# Substitutions in a minibinder against a bacterial bS18 acetyltransferase

The target is bacterial [ribosomal protein bS18]-alanine N-acetyltransferase.

Target sequence: MRRSDLAAVVELERRTFAHPWTARLFLRELRLPFSKIVVARSSEAGEGRVVGYICRWLRDGDVEIQNVAVHPDWRRRSIARSLVESVLAEAAEVGAERVLLEARRHNQPAIDLYRSLGFVETGIRRRYYADGEDALLMERRPIRGDA

Starting binder sequence: SKNARRLARIEARAKRVENPQVLETVNDLLGELEEIEDEYARTARETGDTAFMAILIEDYEDIQDMIEDIMDEA

Modelled complex:
Amino acid sequence: MRRSDLAAVVELERRTFAHPWTARLFLRELRLPFSKIVVARSSEAGEGRVVGYICRWLRDGDVEIQNVAVHPDWRRRSIARSLVESVLAEAAEVGAERVLLEARRHNQPAIDLYRSLGFVETGIRRRYYADGEDALLMERRPIRGDA
Amino acid sequence: SKNARRLARIEARAKRVENPQVLETVNDLLGELEEIEDEYARTARETGDTAFMAILIEDYEDIQDMIEDIMDEA
């Protein structure tokens, strides 16, 4: 992700979530050596326009997906799928032991996407979100490149 | 200060924003600037941690850049 993408990522975040990440949180992520933000761009929306992003941490041999967003007007399962697949490919390339995430328990479209990509449920964190919703914990093992 | 003059120009420009979604985003970012101002003042009074104060100034200026970028595209 380029520094010049940051305003677009912040705008996208606000269009996507009721409780969006703050601009300061994105700035902090850019300073973290274990954090990476990958953007999806559309040539159709004016070359290089950001239409989605994924934030992942890579530390202690694990990959953790922190957030995934796709612009509502560009909502196709293939954009979110491609972003998650790029993280899975990176995890395999670096030999990570597993890929982890948390999803809102009632976010069925995200849960279905993660299951289709080989994630399995590993637990629940009760009342994890500020509005009292539980988080579903999911992970994927083994990573494809391990063989 | 330079950042205060820039903020005044940003606020004047924001009054001309017609798109309500853009205006809501700009107002939220202005709120983050207020939070940074408060934290800067608190840090100066309580610790004088100049390294952390420099990070706060950098974040402040970066968020001003974001607001201007968003309004330029509106």

All structures and binding outcomes here are model predictions, and experiments might show something different.

## Round 1: Asp28Ala

Asp28Ala, in binder helix 2, scores far above the starting design. Aspartate both packs against target Arg14 and forms a salt bridge with it, whereas alanine keeps only the packing. Arg14 also loses its salt bridge to binder Glu24 and its hydrogen bond to binder Thr25. These losses do not explain the gain, but a small, helix-favoring residue may sit more comfortably against the arginine. The variant becomes the parent sequence.

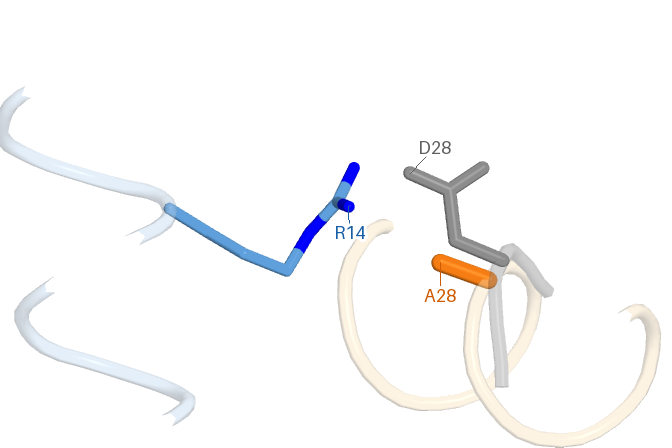
Asp28Ala beside target Arg14, with the old side chain gray, the new one orange and the target's residues blue. Each close-up shows one of several predicted models, with close polar atoms joined by dashes; some don't hold up in repeat predictions, and the text doesn't count them.

## Round 2: Ala8Glu/Gln21Asp/Ala28Gly

Ala8Glu/Gln21Asp/Ala28Gly is a far poorer predicted binder than the parent sequence. Position 8, in helix 1, has no lasting target contact with either residue. In helix 2, Asp21 loses glutamine's hydrogen bond to target Arg15, and Gly28 hardly reaches target Arg14. Binder Ile70 also comes away from target Glu11. Glycine may cost both packing and helix stability, though its effect is not isolated.

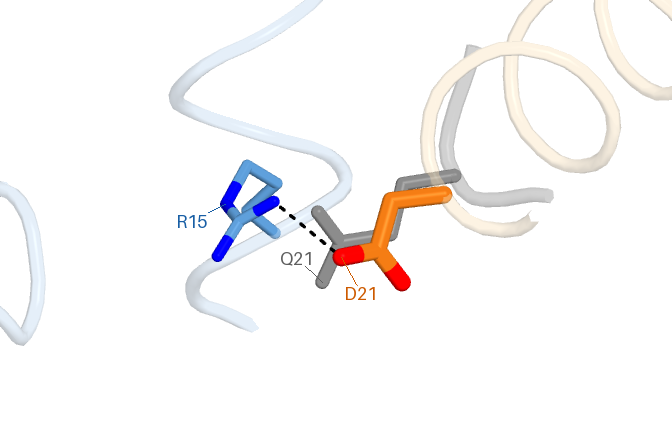
Gln21Asp beside target Arg15.

## Round 3: Thr25His

By the score, Thr25His is far inferior to the parent sequence. Threonine in helix 2 rests against target Arg14, while the histidine variant cannot be placed reliably on the target. The ring may be too bulky for this spot.

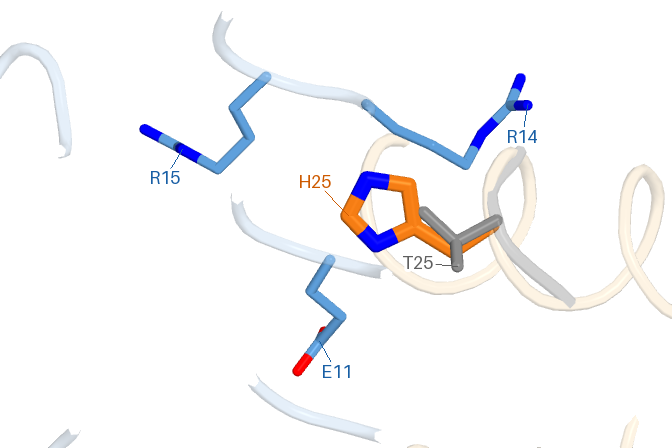
Thr25His overlaid on the parent's pose, with target Glu11, Arg14 and Arg15.

## Round 4: Asp62Ile

Asp62Ile, in helix 3, scores above the parent sequence and is carried forward. A salt bridge with target Arg3 gives way to packing against it, and contact with target Leu27 persists. Binder Met66 trades target Leu27 for Val10, and binder Asp59 loses its salt bridge to target Arg24. Isoleucine plausibly suits the nonpolar surface formed by the leucine and the stem of Arg3.

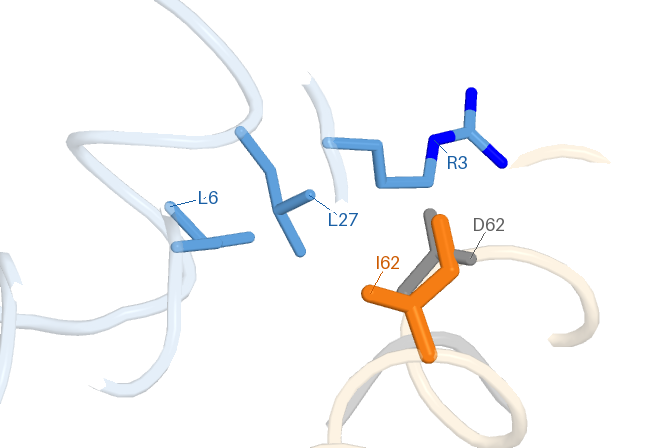
Asp62Ile with target Arg3, Leu6 and Leu27.

## Round 5: Met66Arg

With Met66Arg, the design scores far below the parent sequence. Methionine in helix 3 lies against target Leu6, Ala7, Val10 and Ala23, and the arginine variant has no dependable binding pose. Burying a charge in this hydrophobic patch is the likely cost.

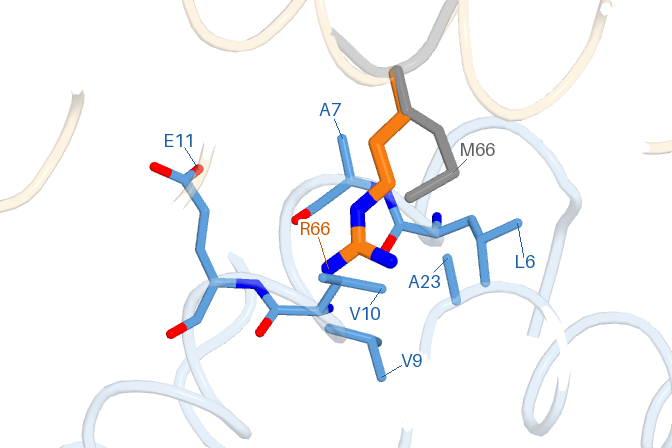
Met66Arg overlaid on the parent's pose, among target residues including Leu6, Ala7, Val10 and Ala23.

## Round 6: Glu24Ile/Glu32Arg/Glu39Lys

Glu24Ile/Glu32Arg/Glu39Lys, all in helix 2, yields a much poorer predicted binder. In the current parent sequence, Glu24 and Glu39 form salt bridges with target Arg14 and Arg24, respectively. Binder Glu32 packs against target Thr22 and Ala23 and hydrogen-bonds to the backbone of Ala23 and Arg24. The variant's placement is uncertain, perhaps because it presents positive charges to an arginine-rich surface.

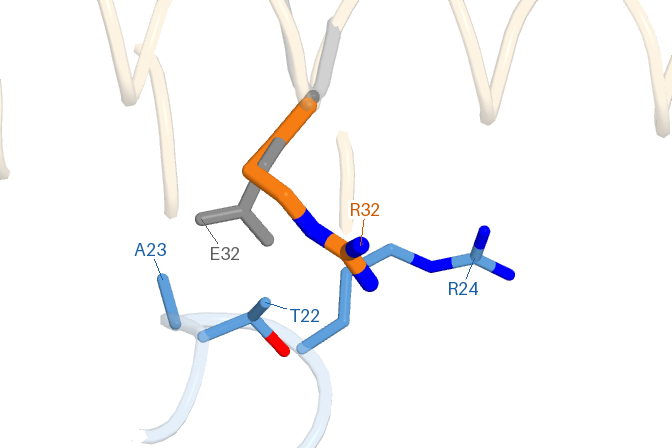
Glu32Arg overlaid on the parent's pose, with target Thr22, Ala23 and Arg24.

## Round 7: Asp59Ser

Asp59Ser is far inferior by the score. Aspartate in helix 3 packs against target Leu27 and forms a salt bridge with target Arg31, but serine only grazes them. The position appears to need the carboxylate's charge and reach.

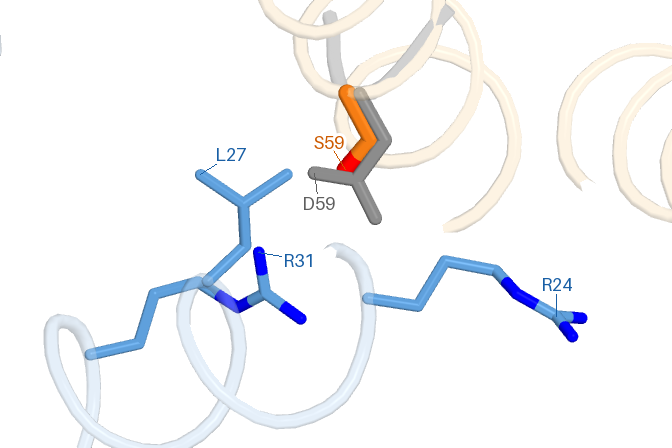
Asp59Ser with target Arg24, Leu27 and Arg31.

## Round 8: Ile63Ser

The helix 3 substitution Ile63Ser scores far below the parent sequence. Isoleucine covers target Ala23 and Leu27, and with serine no reliable complex emerges. A small polar side chain probably leaves this nonpolar surface poorly covered.

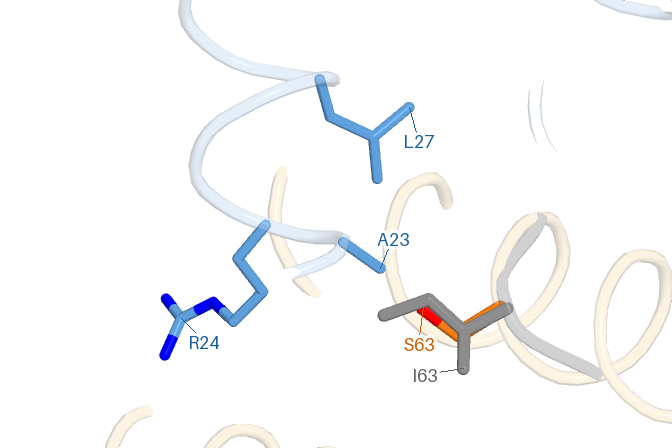
Ile63Ser overlaid on the parent's pose, with target Ala23, Arg24 and Leu27.

## Round 9: Glu24Asp/Asp69Gln/Ile70Leu

Glu24Asp/Asp69Gln/Ile70Leu is superior by the score and becomes the parent sequence. Asp24 keeps the salt bridge to target Arg14. In helix 3, Asp69 only brushes target Ala7, whereas the longer Gln69 hydrogen-bonds to the backbone of target Ser4. Leu70 stays against target Ala7 but leaves target Glu11, which binder Thr25 now contacts. The new hydrogen bond may help, but no substitution can be credited individually.

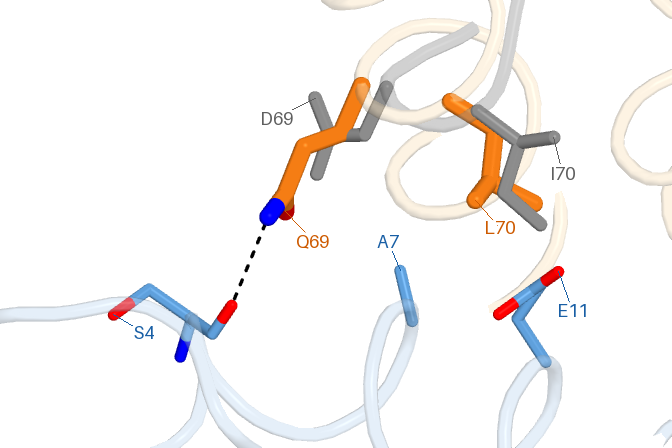
Ile70Leu and Asp69Gln with target Ser4, Ala7 and Glu11.

## Round 10: Asp24Glu/Thr25Ile/Glu73Ala

Asp24Glu/Thr25Ile/Glu73Ala scores below the new parent sequence. Position 24 loses its salt bridge to target Arg14, while Ile25 preserves threonine's packing against target Glu11 and Arg14. Position 73 has no stable target contact either way, and binder Gln21 gains a hydrogen bond to target Arg15. Glu24 can form the bridge alongside Thr25, so the changed neighbor may contribute to its loss.

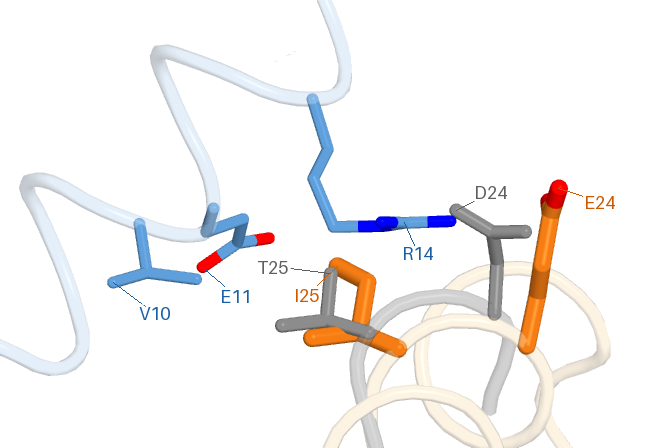
Thr25Ile and Asp24Glu with target Val10, Glu11 and Arg14.

## Round 11: Ala28Leu

Ala28Leu makes a poorer predicted binder than the parent sequence. Both side chains lie against target Arg14, so the contacts offer no explanation. Leucine may be larger than this site comfortably accepts.

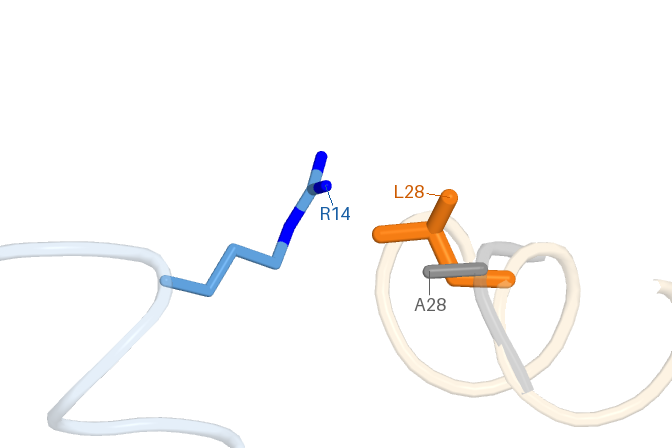
Ala28Leu beside target Arg14.

## Round 12: Gln21Asn/Glu32Ser/Ile55Gln

By the score, Gln21Asn/Glu32Ser/Ile55Gln is greatly inferior. In the parent sequence, Gln21 leans on target Arg15, Glu32 hydrogen-bonds to the target backbone at Ala23 and Arg24, and Ile55 in helix 3 skims target Arg31. The variant has no trustworthy pose. Serine is probably too short to replace those hydrogen bonds, although the other substitutions may matter too.

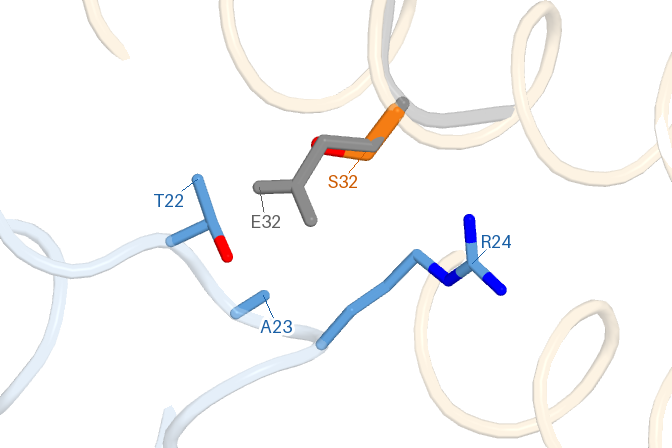
Glu32Ser overlaid on the parent's pose, with target Thr22, Ala23 and Arg24.

## Round 13: Leu23Lys

Leu23Lys scores about level with the parent sequence and is not kept. Neither residue at this helix 2 position makes sustained contact with the target, which may explain the tolerance. A salt bridge between binder Glu58 and target Arg31 disappears at no evident cost.

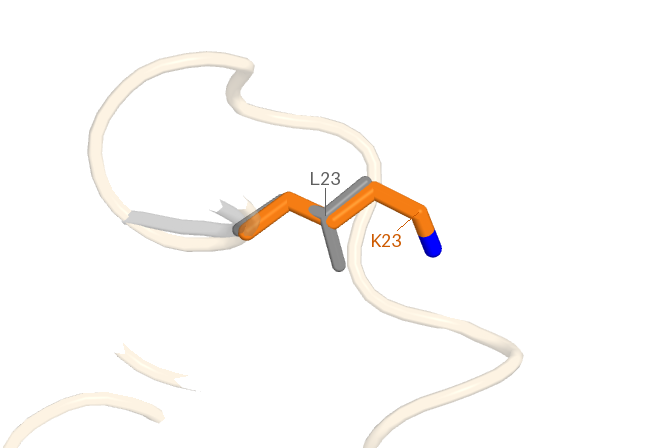
Leu23Lys, with no target residue near enough to draw.

## Round 14: Asp59Thr

Asp59Thr gives a far poorer predicted binder. The salt bridge to target Arg31 and the packing against target Leu27 give way to glancing contact with these residues and target Arg24. Binder Ile63 also loses its hold on Leu27. As with serine, a hydroxyl seems unable to stand in for the charge.

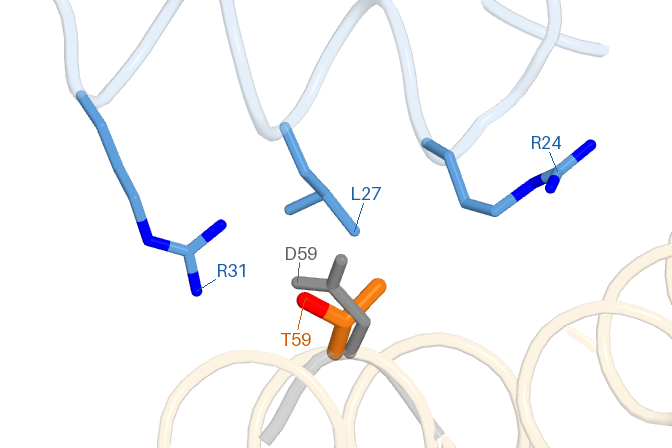
Asp59Thr with target Arg24, Leu27 and Arg31.

## Round 15: Glu39Met/Glu58Asp/Ile63Ser

Glu39Met/Glu58Asp/Ile63Ser scores far below the parent sequence. Met39 replaces a salt bridge to target Arg24 with packing, and the shorter Asp58 scarcely reaches target Arg31. Ser63 loses target Ala23 and nearly loses Leu27. Binder Met66 leaves target Val10, while binder Gln21 gains a hydrogen bond to target Arg15 and binder Leu70 meets target Glu11. Given round 8, Ile63Ser could account for much of the drop.

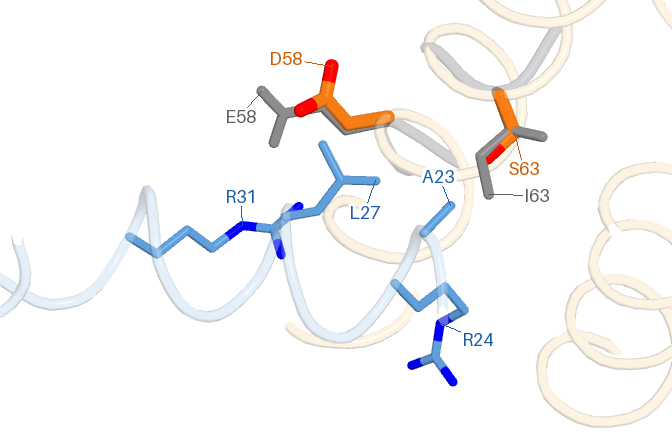
Ile63Ser and Glu58Asp with target Ala23, Arg24, Leu27 and Arg31.

## Round 16: Gln21Asp

On its own, Gln21Asp scores about the same as the parent sequence, which stays unchanged. Aspartate retains the packing against target Arg15 and adds a salt bridge, whose benefit may be offset by the cost of shedding water. Although the parent has since changed, this suggests that the loss in round 2 stems from the other substitutions.

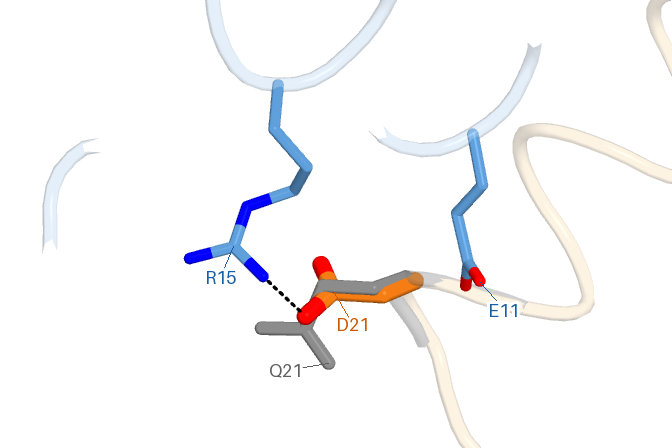
Gln21Asp with target Glu11 and Arg15.

## Round 17: Gln69Lys

Gln69Lys is inferior by the score. Lysine gives up the hydrogen bond to the backbone of target Ser4 and only grazes Ser4 and Ala7. Binder Glu58 loses its salt bridge to target Arg31. New contacts from binder Gln21 to target Arg15 and from binder Leu70 to target Glu11 apparently do not compensate, which supports a role for glutamine's amide.

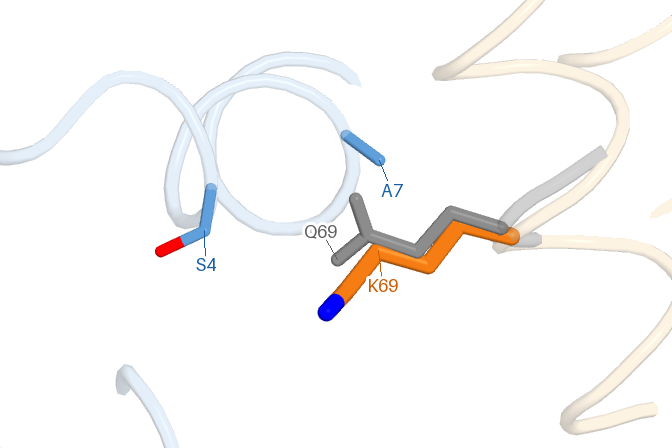
Gln69Lys with target Ser4 and Ala7.

## Round 18: Asp24Glu/Thr25Leu/Ala44Arg

Asp24Glu/Thr25Leu/Ala44Arg, all in helix 2, is a much poorer predicted binder. Position 24 again loses its salt bridge to target Arg14, and Leu25 packs against target Glu11 but no longer against Arg14. Position 44 has no persistent target contact before or after. A looser fit around Arg14 is a plausible cause.

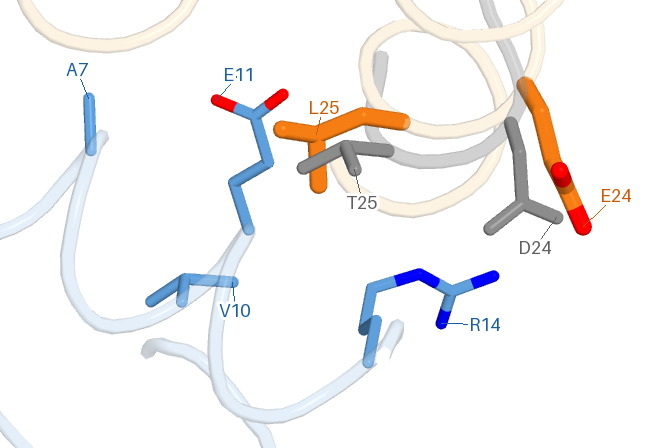
Thr25Leu and Asp24Glu with target Ala7, Val10, Glu11 and Arg14.

## Asp28Ala/Asp62Ile/Glu24Asp/Asp69Gln/Ile70Leu

The best design combines the substitutions of rounds 1, 4 and 9. It scores far above the start, and its interface is predicted with confidence.

Final binder sequence: SKNARRLARIEARAKRVENPQVLDTVNALLGELEEIEDEYARTARETGDTAFMAILIEDYEIIQDMIEQLMDEA

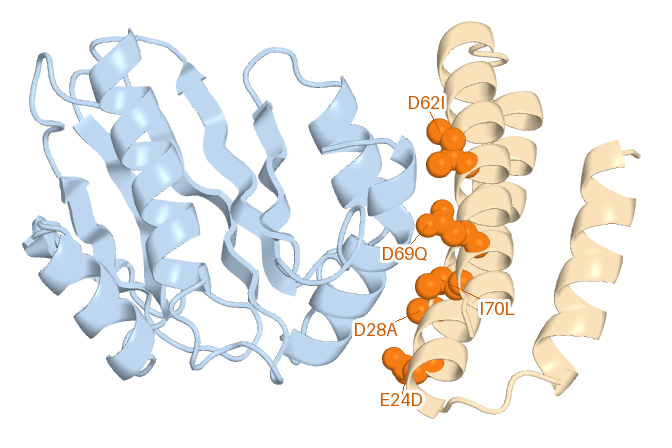
The final complex, with the target pale blue, the binder pale orange and side chains that differ from the start as orange spheres.

## What this target wants from a binder

The predictions favor a hydrophobic face on binder helix 3. Ile62, Ile63, Met66 and Leu70 together cover target Leu6, Ala7, Val10, Ala23 and Leu27. Nearby, binder Gln69 offers a neutral amide to the backbone of target Ser4.

Around this patch, they favor acidic binder residues: Asp24 for target Arg14, Glu39 for target Arg24, Asp59 for target Arg31, and Glu32 for the target backbone at Ala23 and Arg24. The evidence is firmest for Asp59, since the others change only in combination. Not every salt bridge helps, as alanine at binder position 28 and isoleucine at 62 both score above aspartate, and an added bridge at 21 makes little difference.

Beside target Arg14, the predictions favor compact residues such as binder Thr25 and Ala28. They argue against bulky side chains at those positions, serine or threonine at 59, serine at 63, arginine at 66 and lysine at 69, and more tentatively against positive charges at 32 and 39.